A tyrosine on one of the target's helices marks this site, beside a nonpolar patch and an exposed strand edge. The target is a sensor histidine kinase from Actinomycetes, or possibly one domain of it.

Target sequence: MRAAGLDPTLRVEGTVRPLSPGVELSAYRIVQEALSNVLRHAPGAETGVVLTYTRDALHLRVVNAPAVLPAGPSPGSGHGLTDMRERAAMLGGDLATGPAPDGGYEVTATLPDAPSSTPAPPVPPVPSAPPASGKEPRS

Starting minibinder: SNDPYAAAIEFFAAILTVAIEFVKENPDEPLTLRLRVFVNADDEGGGKKKIDISMTFRITPDNGEEVAEKALREFIEKLRQQ

Folding the sequences together gives this model.
Amino acid sequence: MRAAGLDPTLRVEGTVRPLSPGVELSAYRIVQEALSNVLRHAPGAETGVVLTYTRDALHLRVVNAPAVLPAGPSPGSGHGLTDMRERAAMLGGDLATGPAPDGGYEVTATLPDAPSSTPAPPVPPVPSAPPASGKEPRS
Amino acid sequence: SNDPYAAAIEFFAAILTVAIEFVKENPDEPLTLRLRVFVNADDEGGGKKKIDISMTFRITPDNGEEVAEKALREFIEKLRQQ
Repeated sequence: MRAAGLDPTLRVEGTVRPLSPGVELSAYRIVQEALSNVLRHAPGAETGVVLTYTRDALHLRVVNAPAVLPAGPSPGSGHGLTDMRERAAMLGGDLATGPAPDGGYEVTATLPDAPSSTPAPPVPPVPSAPPASGKEPRS
Repeated sequence: SNDPYAAAIEFFAAILTVAIEFVKENPDEPLTLRLRVFVNADDEGGGKKKIDISMTFRITPDNGEEVAEKALREFIEKLRQQ
């Protein structure tokens, strides 16, 4: 029987503020997937999760040390972070993954989210009517 | 919500949820969760918050939600004390 372990350190830095729902969900999913990968591939490894709020973005960093315990098989885990890279790109951000300098693994993401109101993109197949007739603008 | 730390609370909960789901999927492998939380952040009102806490839990299929609720309440209490 193998002992399972997860050793996360959560750091929150910067000036905290509400995030847009799309950024919040993507960040949540990235952290979930990264930590699930630690459990599968590097059980027991010390893992850092850093959330850094800047004026224009949320920055995510998930880094795990090399495994402390033997890793089990990793069924079905090949696509999650690739999918998350596409999610980050859809928000105008990026996600990078790769080996960490200490022999572990690193996931980093930058998810743009300026605090000022951003107009919703127009819906292109309908005439260029003012947004008030096609959408209810918010003040 | 209007709470500037709402996202941090949700991410804390996400860590717990990953642990709980792992144990439910692997019920013969109890999980030791060694969680440390550092908050070193400002808020929009000019306040500054520094939190440094450590928690260790043994999570089983039967206790995971109770453990998570207790851990989350402790984190929220620390956030509110300052």

All structures and outcomes here are predictions, and no binding has been measured.

The binder's first strand pairs with the target's strand, while its first helix lies against target Y28, Q32 and L35. Each design makes substitutions in the incumbent, the best binder so far.

## Design 1

Would you expect T17->E to loosen the binder's hold?

Result: No, the predicted hold is about the same, and the incumbent stays. On the binder's helix, threonine only grazes target Y28 and Q32. Glutamate hydrogen-bonds to that tyrosine, without evident benefit.

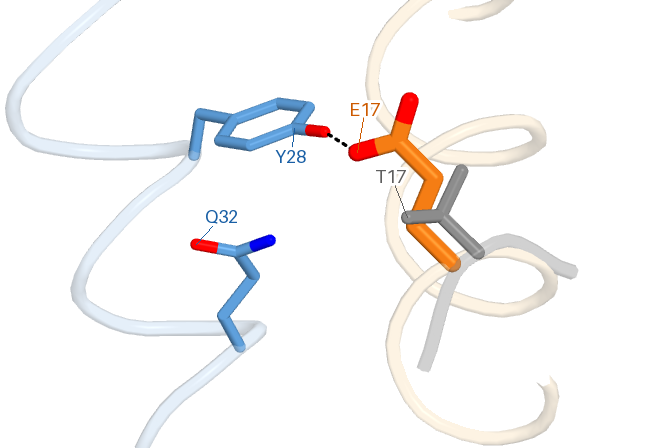
T17->E beside target Y28 and Q32, with the old side chain gray, the new one orange and target residues blue. Each close-up shows one of several predicted models, with close polar atoms joined by dashes; the text counts only contacts that most of the models share.

## Design 2

Does V18->N help or harm binding?

Result: Neither, by prediction, so it is not kept. The helix valine rests against target Q32 and L35; asparagine meets target L35 and L39 and hydrogen-bonds to S36. That bond may offset losses nearby, including binder T32's backbone bond to target A4.

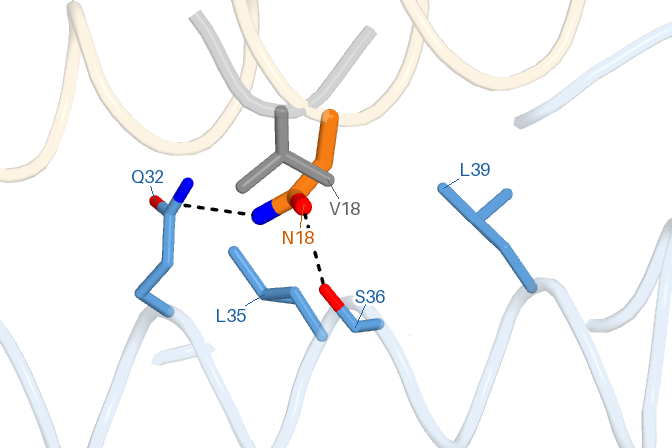
V18->N with target Q32, L35, S36 and L39.

## Design 3

Does A7->H weaken or strengthen the binder's grip?

Result: It strengthens the predicted grip, and this design becomes the incumbent. Alanine, early in the helix, scarcely reaches target L19 and Y53. Histidine packs against both and target V16, and hydrogen-bonds to the tyrosine. Its ring probably fills spare room while giving the hydroxyl a polar partner.

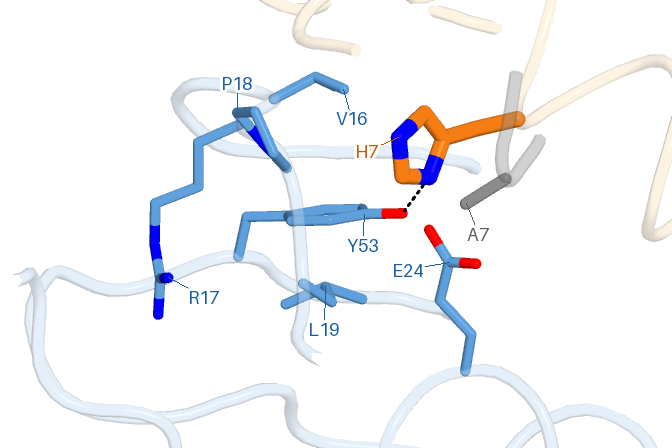
A7->H among target V16, L19, E24 and Y53.

## Design 4

Does F11->L/F38->Y improve recognition of the target?

Result: No, predicted recognition worsens, and the pair is dropped. Binder F11 reaches from the helix to target L10, A27, Y28, V31 and L51; the smaller leucine loses A27 and V31. On the strand, tyrosine keeps binder F38's contacts. Poorer filling of the nonpolar patch is a plausible cause, but neither substitution is tested alone.

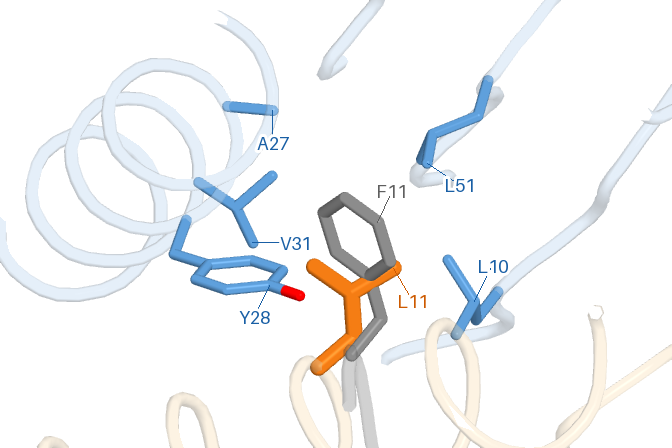
F11->L against target L10, A27, Y28, V31 and L51.

## Design 5

Would you expect N40->Y to loosen the hold?

Result: Yes, the modelled hold loosens, so asparagine stays. Both residues make the same strand backbone bond to target V12. Elsewhere, binder contacts with target E13 and P18 and a bond to Q32 disappear, though nothing at the substituted position explains why.

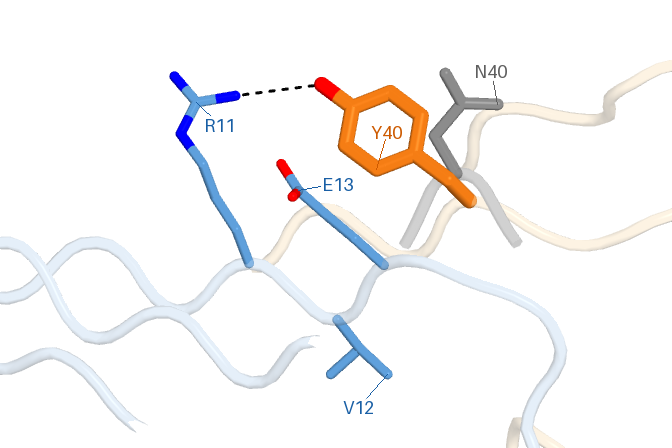
N40->Y near target R11, V12 and E13.

## Design 6

Is L33->I a help or a harm to binding?

Result: It harms predicted binding and is set aside. This strand leucine nestles against target L6 and P8, which isoleucine hardly reaches. Both side chains are nonpolar and equal in size, so shape seems to matter here.

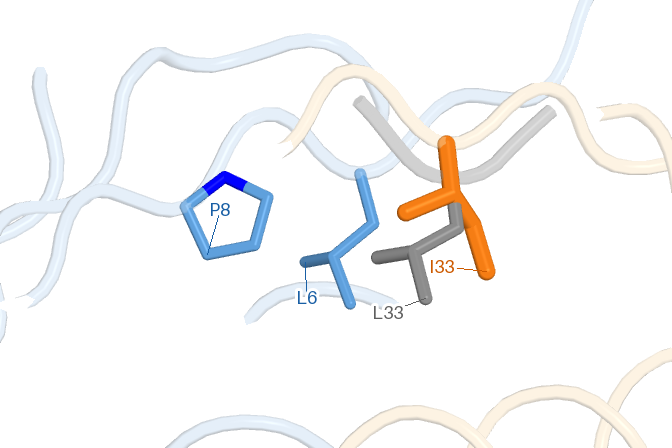
L33->I beside target L6 and P8.

## Design 7

Would you say L35->F/D42->I weakens or strengthens the grip?

Result: It weakens the computed grip, and the incumbent stands. Binder L35 sits against target P8, whereas phenylalanine only brushes target P8 and L10. Farther along the strand, isoleucine preserves aspartate's backbone bonds to target G14 and V16 and its contact with T15. The ring may fit poorly, but the two effects cannot be separated.

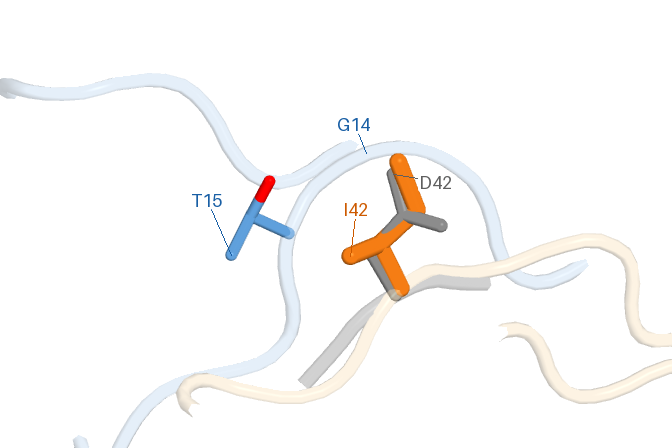
D42->I beside target G14 and T15.

## Design 8

Does L33->K confer better recognition?

Result: No, predicted recognition is far worse, and leucine remains. Lysine still touches target L6 but loses P8, and several helix contacts with target Y28 and Q32 go too. Placing a charge in this nonpolar spot is probably costly.

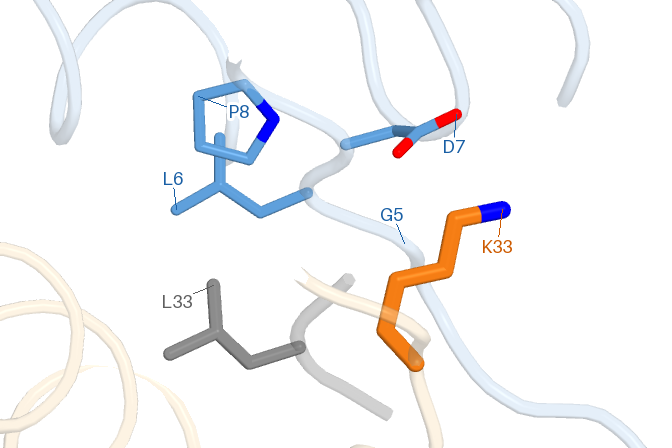
L33->K with target G5, L6, D7 and P8.

## Design 9

Would you expect A14->M/R34->M to loosen the hold?

Result: Yes, the predicted hold loosens, and neither is kept. On the helix, methionine trades alanine's packing and backbone bond with target Q32 for contacts with target Y28 and V31. On the strand, methionine keeps arginine's contacts with target L6 and D7 but removes a positive charge beside that aspartate. Either change could be responsible.

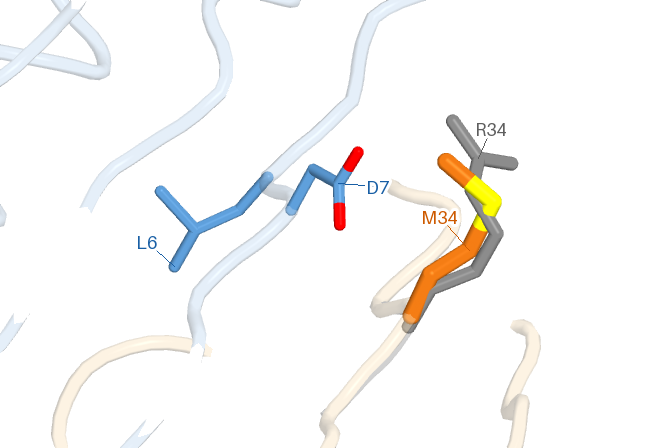
R34->M beside target L6 and D7.

## Design 10

Does L31->V/D43->E help or harm binding?

Result: Neither, really; predicted binding is similar and the incumbent stays. At the strand's start, valine touches target G5 and L39 as leucine does. At its far end, aspartate merely skims target T15 and V16, and glutamate finds no lasting partner, so little seems at stake.

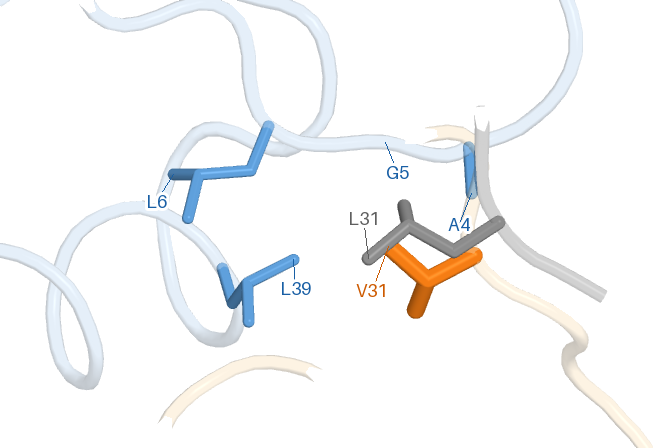
L31->V among target A4, G5, L6 and L39.

## Design 11

Does F38->Q/N40->F weaken or strengthen the grip?

Result: Neither, the modelled grip is essentially unchanged, and the pair is not adopted. Both strand positions keep their backbone bonds, which need no particular side chain. Glutamine adds contact with target T9 and the new phenylalanine with target R11, while binder D42 loses its bond to target V16.

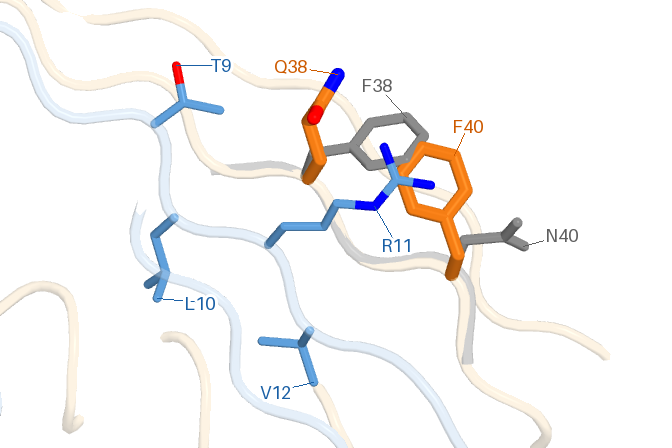
F38->Q/N40->F along target T9, L10, R11 and V12.

## Design 12

Does D43->N improve recognition of the target?

Result: No, predicted recognition is unaffected, and aspartate stays. Its light touch on target T15 and V16 gives way to no stable contact, suggesting that this peripheral charge matters little.

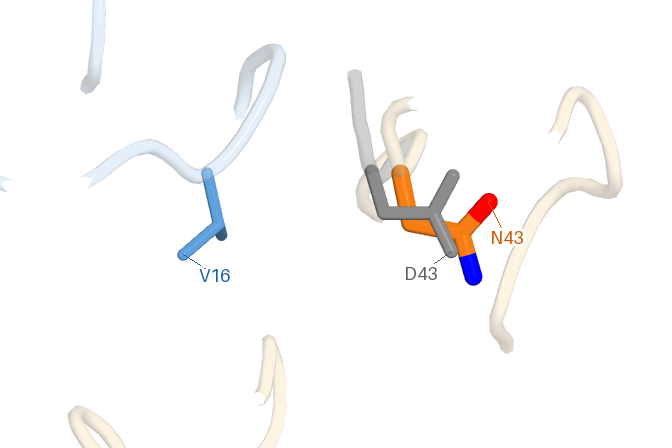
D43->N near target V16.

## Design 13

Would you expect T17->Q/R36->K to loosen the hold?

Result: No, it tightens the predicted hold, and both substitutions join H7 in the new incumbent. Glutamine, like threonine, only grazes target Q32. On the strand, lysine keeps arginine's backbone bonds to target P8 and L10 and its packing against T9, but its charge no longer sits close to target R11. Reduced repulsion may explain the gain, although neither substitution is isolated.

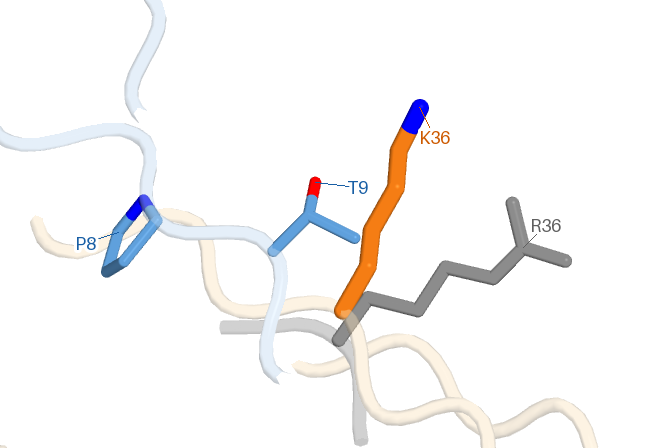
R36->K beside target P8 and T9.

## Design 14

Is A14->I/D42->P a help or a harm to binding?

Result: It harms computed binding and is discarded. Isoleucine touches target Y28 and Q32 but lacks alanine's backbone bond to the latter. Proline, which has no amide hydrogen to donate, loses aspartate's backbone bonds to target G14 and V16 and its contact with T15. Both changes may contribute.

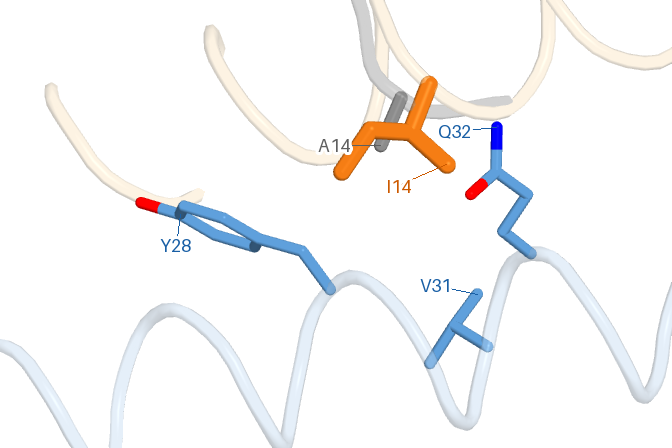
A14->I with target Y28, V31 and Q32.

## Design 15

Would you say E29->Y/V39->I weakens or strengthens the grip?

Result: Neither, the predicted grip hardly moves, and the incumbent stands. In a binder loop, glutamate brushes target M1, whereas tyrosine lies against target R2. On the strand, isoleucine covers target V12 as valine does. The added packing brings no clear advantage.

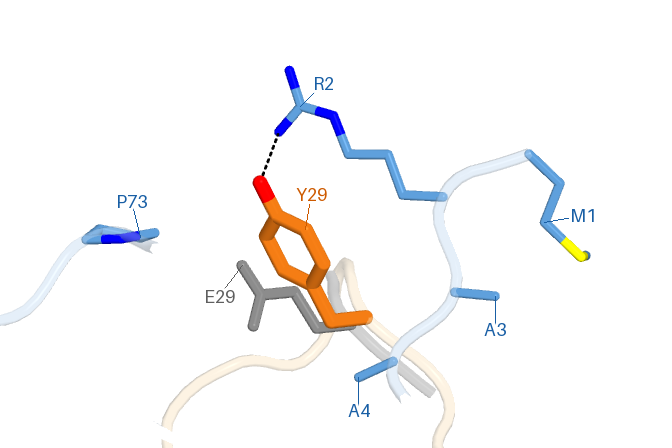
E29->Y near target M1, R2, A3 and A4.

## Design 16

Does A13->R confer better recognition?

Result: No, modelled recognition worsens, so alanine stays. Neither residue at this helix position touches the target consistently, and the contacts leave the decline unexplained.

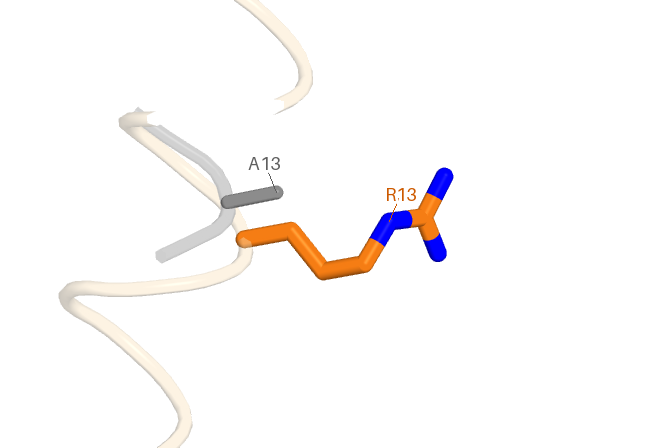
A13->R, with no target residue near enough to draw.

## Design 17

Would you expect H7->V to loosen the hold?

Result: Yes, the predicted hold loosens, and histidine is retained. Valine touches target L19 and E24 but gives up packing against target V16 and Y53, along with the hydrogen bond to that tyrosine. Like alanine, it probably lacks the reach and polarity that suit this spot.

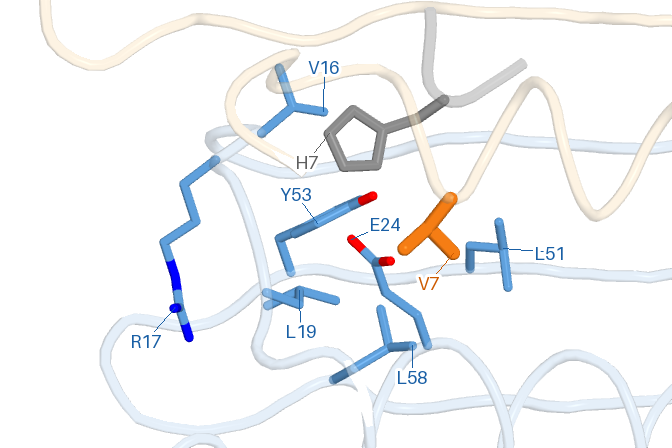
H7->V among target V16, L19, E24 and Y53.

## Design 18

Does F38->E help or harm binding?

Result: Neither, by prediction, and it is not carried forward. Glutamate keeps phenylalanine's backbone bonds to target L10 and V12 and its packing against T9 and R11, adding a salt bridge to that arginine. Competition from water may limit what the bridge is worth.

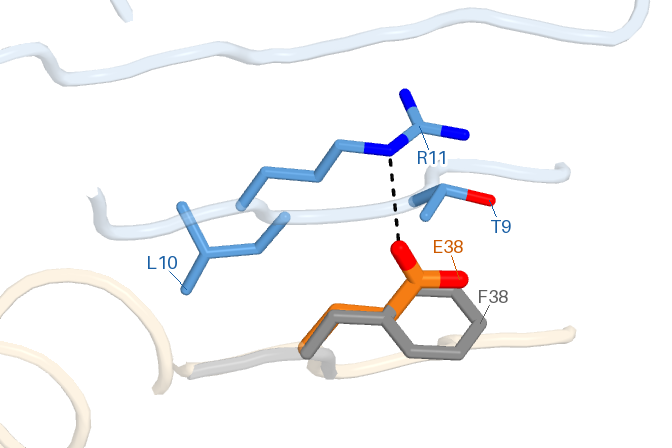
F38->E with target T9, L10 and R11.

## What this target wants

The best design overall is Design 13, which carries A7->H/T17->Q/R36->K relative to the start and has a confidently predicted interface.

Final sequence: SNDPYAHAIEFFAAILQVAIEFVKENPDEPLTLRLKVFVNADDEGGGKKKIDISMTFRITPDNGEEVAEKALREFIEKLRQQ

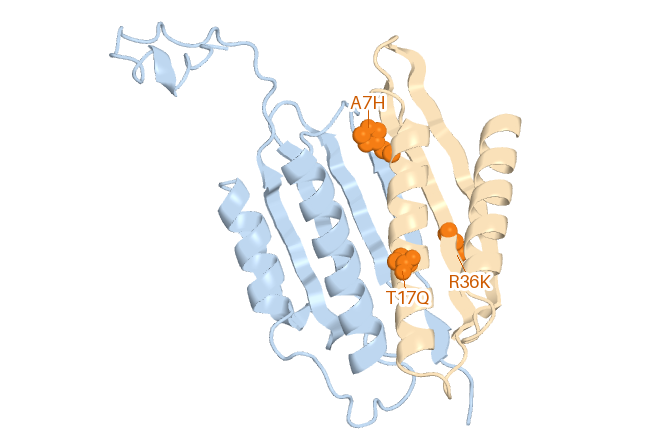
The final complex, with the target pale blue, the binder pale orange and side chains that differ from the start as orange spheres.

The predictions favor a binder strand whose backbone pairs with the target from A4 to V16, backed by a helix that covers the nonpolar patch. On the binder's helix, they favor histidine at 7, reaching target Y53. The best design also keeps aromatic F11, small A13 and A14, and nonpolar I15 and F22, although the last two are never varied. On the binder's strand, leucine is preferred at 33, with L35 and a positive R34 beside target D7 retained. Binder K36 and Q17 are supported only as a pair.

The clearest thing to avoid is lysine at binder position 33. Isoleucine there, valine at 7, arginine at 13 and tyrosine at 40 also lower predicted binding. Leucine at 11, bulk at 14 or 35, and proline at 42 are suspect, on evidence from paired substitutions only. Binder positions 18, 29, 31, 38, 39 and 43 tolerate some change, and an extra hydrogen bond or salt bridge does not by itself ensure tighter predicted binding.